Edits to a minibinder against 5-formyltetrahydrofolate cyclo-ligase

The target was 5-formyltetrahydrofolate cyclo-ligase from Flavobacteriales.

Target sequence: MLKKDLRVIFKRKRNSLSENDCKELSFEIANRSLNMAIWDHSNYHIFFPIEKNNEIDTKLIIQIVQGKDKNVVLPKTNFNDKTITNYLLTDATLMKINKNGISEPESGIVVTENQLDVVFVPLLCFDKHGHRVGYGGGYYDRLLKKCSTKTIKVGLSFFDPIEKIENITQSDIKMDYCISPSRIYKF

Starting binder sequence: SSRKLQLLELAYYQFMAALRKFMRAVKEARENPPKMSKKQKKKARKRIAELLEELIEMLIKFLKALAEL

This is the structural model for those sequences.
């Protein structure tokens, strides 16, 4: 099945989830992350959800990172050049909602991609080979290409994987892990 | 029991996150008071009170999770 078709199918599946479903599934994903061997690092890159789009609520994972006294790094999307700038989350960080309804830092201390130890990656679906379908902008593939080869890439999914995404190219970056509410997947 | 331990661990980290935020706010208020306006002092106290409310909420959640073991 092609990425284009998978985007339609999984956007529809996500839109069928109630607000309570999203909360419960997000809780299960965060709870399951506690069992992963990823927590002995310093810098954790975490996306912020688009609340009205039934996205995974990453606030619980942010709280785990903060509770472990580790650094949270937040993305800011640059729509003009399709890039992401990464800012350290501090008590001084001011958040704003961008044009797409995403909460993001206004400014702060920049964290370069080679400093990111663990990146939590948004997705619509993933396959059993560790490939994902995103929202189509290529933002995270560009980000991940700039990361160290040691950077751990963790997809977060409401849904179990499909068998295979057919039109994967060299520009598509593979996940190291994906977490669904039911299971942790390693690739 | 494994699920109850996982819920306890999650509640612990939520509590620790709230505790660290509260402690930093108190430390900042103690260390940098000298040129704060009356308005800035009121804002700082209000923020500390809000963080304390969050901390108490997370502590109660943690204690409830501990009691469920």
């Amino acid at each position: 099945m092609l990425k284009k078709d998978l985007r339609v199918i999984f956007k529809r599946k996500r839109n069928s989830l109630s607000e309570n479903d999203c909360k419960e599934l997000s809780f299960e994903i965060a709870n399951r992350s506690l069992n992963m061997a990823i927590w002995d690092h310093s810098n954790y890159h975490i996306f912020f959800p688009i609340e009205k789009n039934n996205e995974i609520d990453t606030k619980l994972i942010i709280q785990i990172v903060q509770g472990k006294d580790k650094n949270v790094v937040l993305p800011k999307t640059n729509f003009n050049d399709k890039t992401i700038t990464n800012y350290l989350l501090t008590d001084a960080t001011l958040m704003k909602i961008n044009k797409n309804g995403i909460s993001e830092p206004e400014s702060g201390i920049v964290v370069t991609e080679n400093q990111l130890d663990v990146v939590f990656v948004p997705l619509l679906c993933f396959d059993k080979h560790g490939h994902r379908v995103g929202y189509g902008g290529g933002y995270y593939d560009r980000l991940l290409k700039k990361c160290s080869t040691k950077t751990i890439k963790v997809g977060l999914s409401f849904f179990d994987p499909i068998e295979k995404i057919e039109n994967i190219t060299q520009s598509d970056i593979k996940m190291d892990y994906c977490i669904s509410p039911s299971r942790i997947y390693k690739f | 029991s494994s699920r109850k331990l996982q819920l306890l661990e999650l509640a612990y980290y939520q509590f620790m996150a709230a505790l660290r935020k509260f402690m930093r706010a108190v430390k900042e208020a103690r260390e940098n008071p000298p040129k704060m306006s009356k308005k800035q002092k009121k804002k700082a106290r209000k923020r500390i009170a809000e963080l304390l409310e969050e901390l108490i909420e997370m502590l109660i959640k943690f204690l409830k999770a501990l009691a469920e073991l």

All structures and binding effects described here were computed, and however plausible they look, none was measured.

The first step changed Q to M at position 14 of the binder, and predicted binding stayed about the same. Q14, in the binder's first helix, had rested against the target's Q63 and formed a hydrogen bond with it. Methionine gave up that bond but kept the contact and also reached the target's L60, so added nonpolar contact may have offset the polar loss. The starting design remained the template, meaning the best design so far, on which each new edit was made.

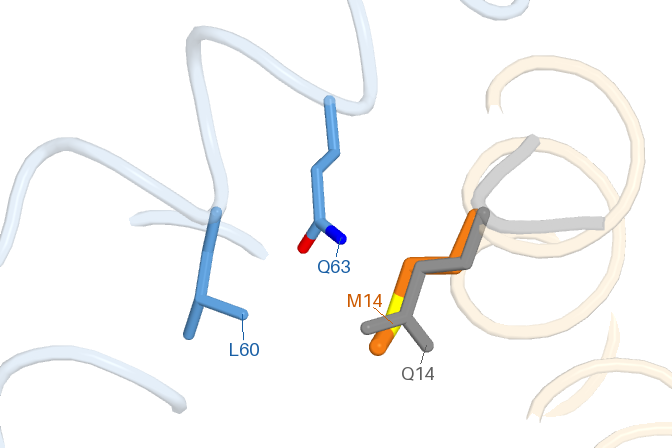
Q to M at binder position 14, with the old side chain in gray, the new one in orange and the target's L60 and Q63 in blue. Only one of the repeated predictions is pictured each time, with dashes for its possible hydrogen bonds; a bond that most other predictions lack is treated as absent in the text.

The second step, E to Y at position 9, was predicted to be damaging. The binder's E9 had lain against L34 of the target, whereas tyrosine only grazed it. An aromatic ring might seem a natural partner for leucine, but this one apparently could not settle against it from that point on the helix. The template kept E9.

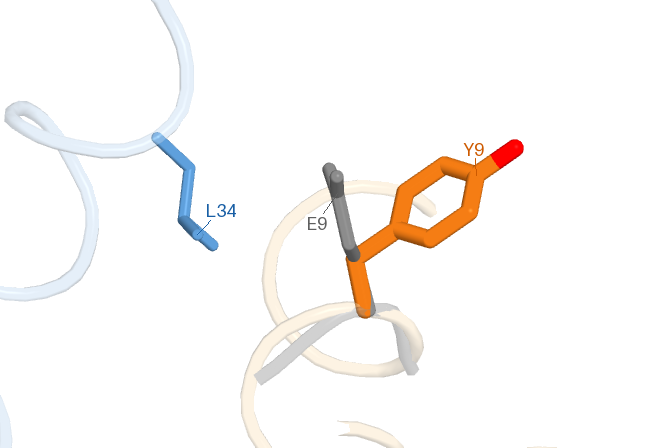
E to Y at binder position 9, shown with the target's L34.

Changing L to V at position 7 made the design more likely to bind, by the model. Both side chains sat against the target's F27, so the contacts did not explain the gain. The shorter valine may simply have fitted beside the ring more comfortably. The design with V7 became the template.

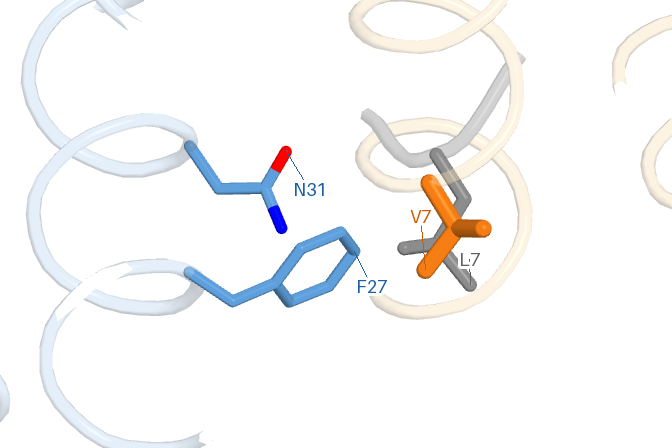
L to V at binder position 7, beside F27 and N31 of the target.

With A to V at position 17, predicted binding was much weaker. The binder's A17 had rested on the target's Q66, and valine touched Q63 as well, but the neighboring contacts suffered. Binder M16 came away from target G67, and binder R20 lost its salt bridge with target D69, though it gained a hydrogen bond to the backbone of Q66. This suggested that the helices approached too closely here for a branched side chain, whose bulk disturbed the next turn of the binder. The edit was dropped.

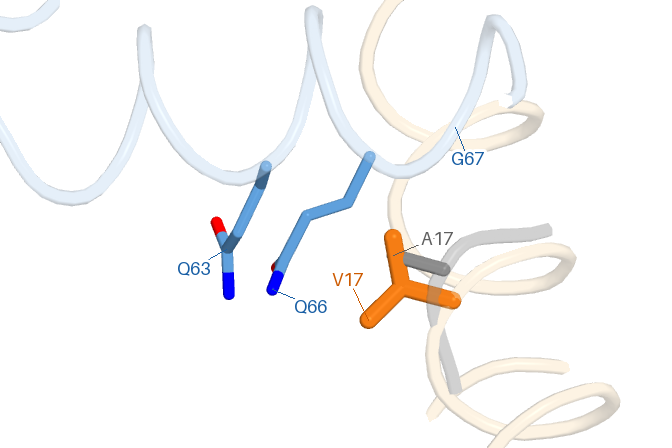
A to V at binder position 17, with the target's Q63, Q66 and G67.

The next step, R to Q at position 20, left the design less likely to bind, by the model. The binder's R20 had made a hydrogen bond to the backbone of the target's G67 and had lain along D69, in the adjoining loop, forming a salt bridge with it. Glutamine, shorter and uncharged, only brushed Q66, G67 and D69. Arginine's reach and positive charge probably both mattered at this spot, and R20 stayed.

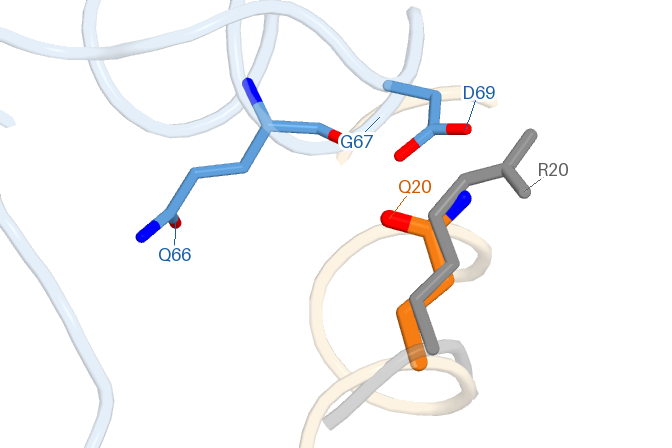
R to Q at binder position 20, near Q66, G67 and D69 of the target.

An edit of Q to M at position 6 was predicted to be tolerated, with no clear gain or loss. In the template, the binder's Q6 leaned on the target's N31, and methionine did the same. The two side chains are similar in length, and the glutamine amide seemed to add little that a flexible nonpolar group could not replace. The template was unchanged.

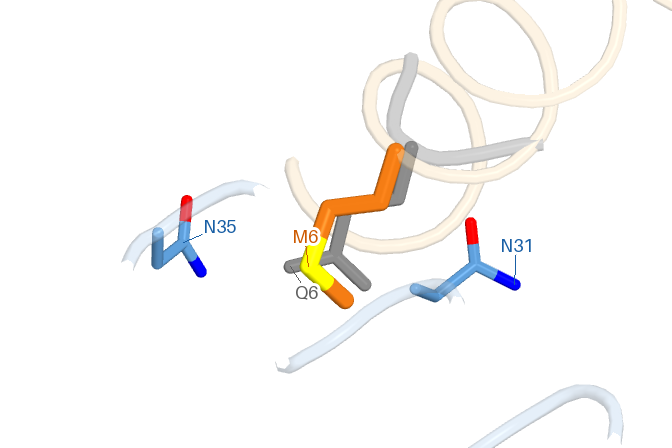
Q to M at binder position 6, shown with the target's N31 and N35.

Predicted binding also held level after Q to S at position 6. Serine was too short to keep the full contact with the target's N31 and had only a glancing one with N31 and L34. Taken with the methionine result, this implied that position 6 contributed little, even though it faced the target. Q6 was retained.

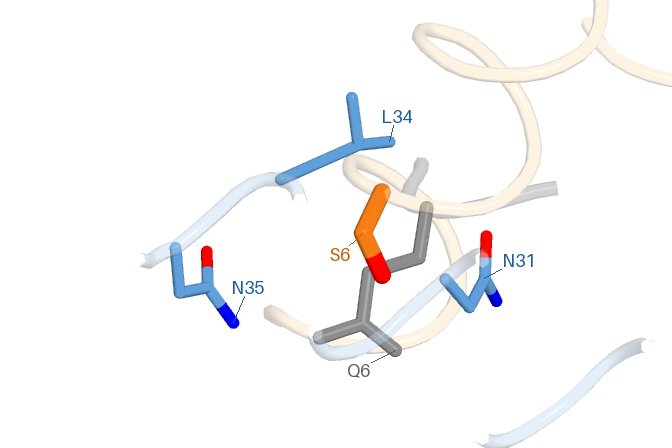
Q to S at binder position 6, with N31, L34 and N35 of the target.

The step from Y to H at position 13 weakened predicted binding. The binder's Y13 had spanned the target's L34, G67 and K68, touching both of the target helices at this site, and had formed a hydrogen bond with K68. Histidine lay against I64 and K68 but lost L34, G67 and the hydrogen bond. Its smaller, more polar ring presumably could not cover the same surface or reach as far as the tyrosine hydroxyl. Y13 stayed in the template.

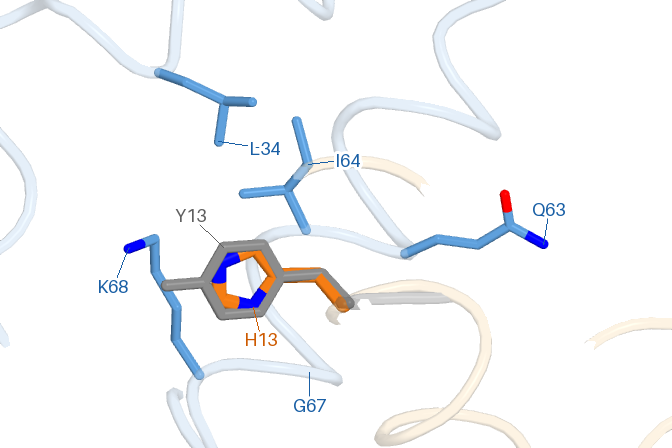
Y to H at binder position 13, among the target's L34, Q63, I64, G67 and K68.

Next came A to G at position 17, which was predicted to be damaging. Without the alanine methyl group, the contact with the target's Q66 faded to a faint approach to Q66 and G67. Glycine also tends to destabilize helices, which may have added to the cost. Since valine had fared worse still, the position appeared to suit a side chain that was small but not absent, and A17 was kept.

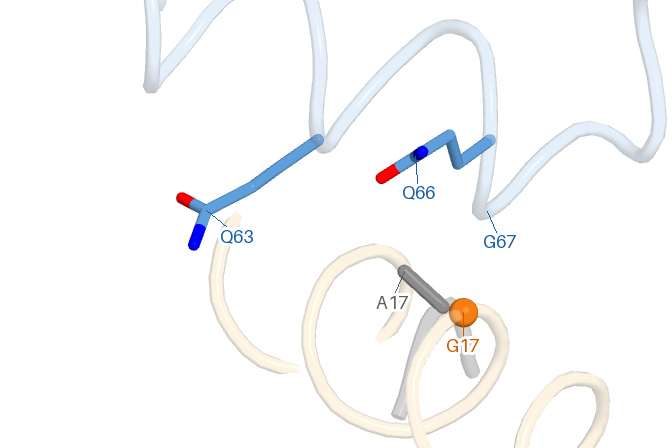
A to G at binder position 17, facing Q63, Q66 and G67 of the target.

Predicted binding was stronger with L to I at position 10. The binder's L10 had sat against the target's F27, N31 and I64. Isoleucine kept F27 and I64 and traded N31 for A30. Toward the start of the helix, binder R3 gained a salt bridge with target E24, and binder Q6 came into contact with F27. Isoleucine is as large as leucine but branches nearer the backbone, and that shape may have suited this hydrophobic patch better and seated the helix a little differently. I10 joined V7 in the template.

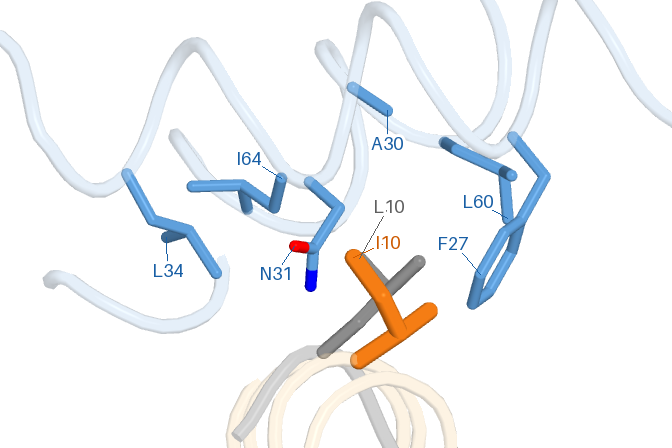
L to I at binder position 10, surrounded by the target's F27, A30, N31, L34, L60 and I64.

Changing R to P at position 24 made the design neither more nor less likely to bind, by the model. The binder's R24 had formed a salt bridge with D91, in a target loop at the edge of the site. Proline had no lasting contact with the target, while binder R20 gained contact with G67. Exposed salt bridges often contribute little because water competes for both charges, and that may have been the case here. Any strain that proline put on the helix did not show in the outcome. The template kept R24.

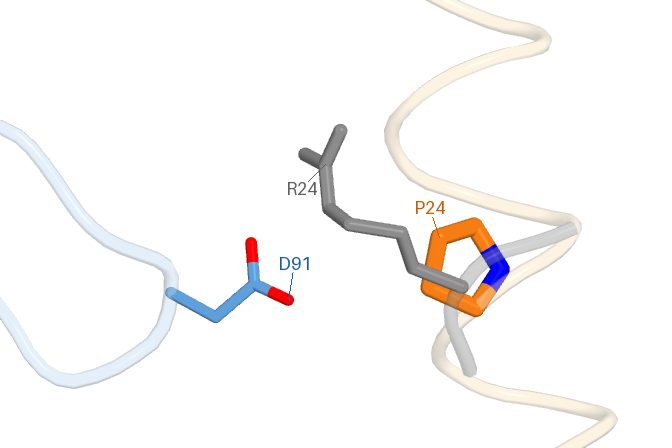
R to P at binder position 24, shown with the target's D91.

The edit of Y to N at position 13 was predicted to be severely damaging. In this template the binder's Y13 covered the target's L34, I64, G67 and K68 and still made its hydrogen bond to K68. Asparagine touched only I64 and G67. Binder E9 picked up a salt bridge with K68 and binder I10 reached L34, but the contacts of R3 with target E24 and of Q6 with target F27 disappeared. The cost had grown as the side chain shrank from tyrosine through histidine to asparagine, which pointed to the large ring as an anchor for the interface. The edit was not carried forward.

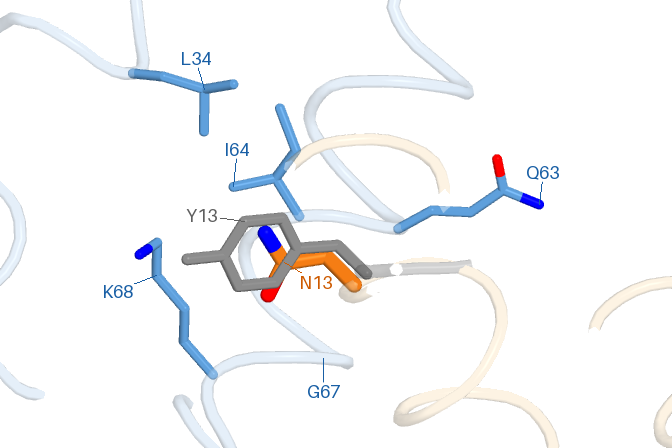
Y to N at binder position 13, with L34, Q63, I64, G67 and K68 of the target.

After R to P at position 3, the design was less likely to bind, by the model. The binder's R3, near the start of the first helix, had formed salt bridges with the target's E24 and E28 and had rested on F27. Proline held no stable contact with any of them. The cost could have come from removing a long, positive side chain beside an acidic patch, or from proline's constraint on the backbone, and this step could not separate the two. R3 remained.

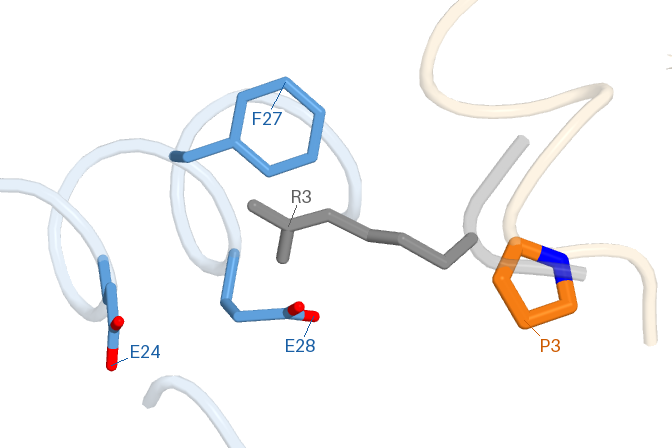
R to P at binder position 3, near the target's E24, F27 and E28.

The following step, E to R at position 9, was predicted to be advantageous. By then the binder's E9 was only skimming the target's N31 and L34. Arginine lay along L34 and made hydrogen bonds to N31, including its backbone, and to N35. Its long, flexible chain and hydrogen-donating tip seemed well matched to a leucine flanked by asparagines, where glutamate could only have accepted hydrogen bonds. Binder R3 lost its salt bridge with target E28, but the net effect was still favorable, and R9 entered the template alongside V7 and I10.

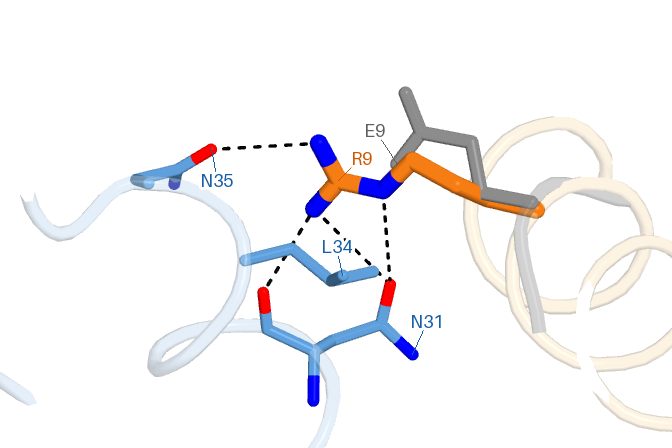
E to R at binder position 9, with the target's N31, L34 and N35.

Changing R to Y at position 9 gave weaker predicted binding. The hydrogen bonds to the target's N31 and N35 were lost, and tyrosine made only marginal contact with N31 and L34. Having now fallen behind both glutamate and arginine, the rigid ring appeared poorly oriented for this surface, so size alone was unlikely to explain the benefit of arginine. R9 was kept.

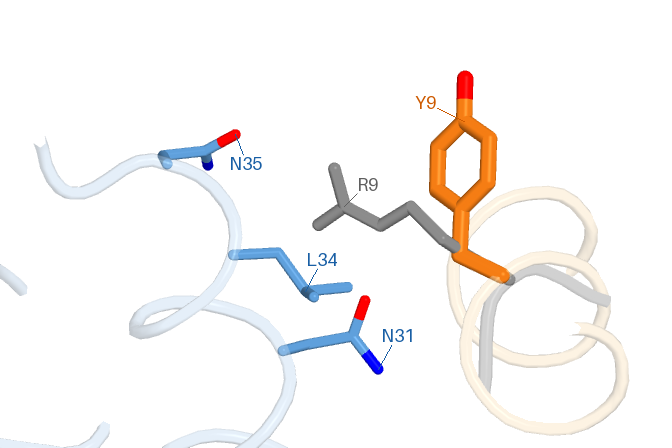
R to Y at binder position 9, beside N31, L34 and N35 of the target.

The edit of R to K at position 3 left predicted binding essentially unchanged. The binder's R3 had paired with the target's E24 and leaned on F27, whereas lysine made no salt bridge and only just reached F27. Those particular contacts therefore seemed dispensable. The earlier cost of proline more probably reflected the loss of positive charge or an effect on the backbone, both of which lysine avoided. The template kept R3.

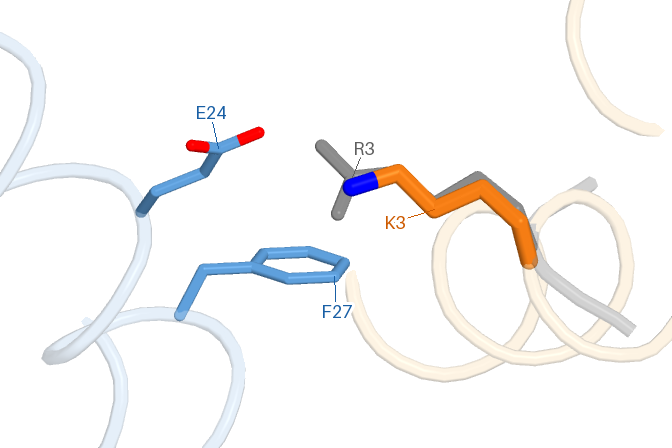
R to K at binder position 3, shown with the target's E24 and F27.

The best design overall was this last template, which carried L to V at position 7, E to R at position 9 and L to I at position 10. It was far more likely to bind than the starting design, by the model, and its interface was predicted with confidence.

Final binder sequence: SSRKLQVLRIAYYQFMAALRKFMRAVKEARENPPKMSKKQKKKARKRIAELLEELIEMLIKFLKALAEL

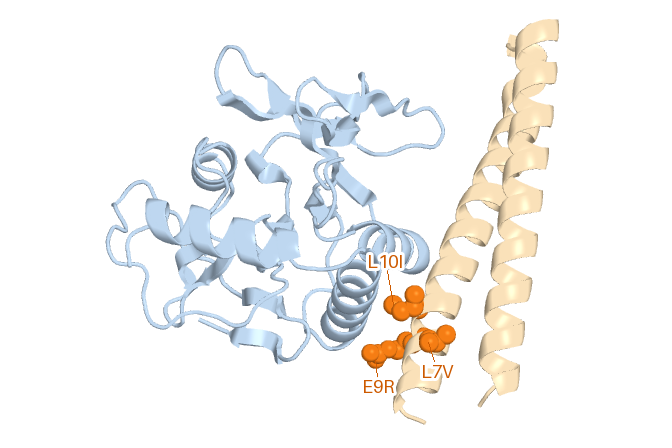
The whole final complex, with the target in pale blue, the binder in pale orange and the side chains that differ from the start as orange spheres.

Taken together, the predictions favored a single binder helix lying along the two target helices that hold F27 and I64. At its center they favored isoleucine over leucine at position 10, against the target's F27, A30, N31 and I64, and a large aromatic ring at position 13, where tyrosine covered L34, I64, G67 and K68 and formed a hydrogen bond with K68. Valine was preferred to leucine at position 7, for reasons the contacts left open, and position 17 called for the small methyl group of alanine beside Q63 and Q66. Arginines served on either side of this center, one at position 9 donating hydrogen bonds to N31 and N35, and one at position 20 engaging D69 and the backbone of G67. Positions 6, 14 and 24 accepted the replacements tried, and position 3 took either arginine or lysine. The predictions argued most strongly against asparagine at 13 and valine at 17, and also against histidine at 13, glycine at 17, tyrosine at 9, glutamine at 20 and proline at 3.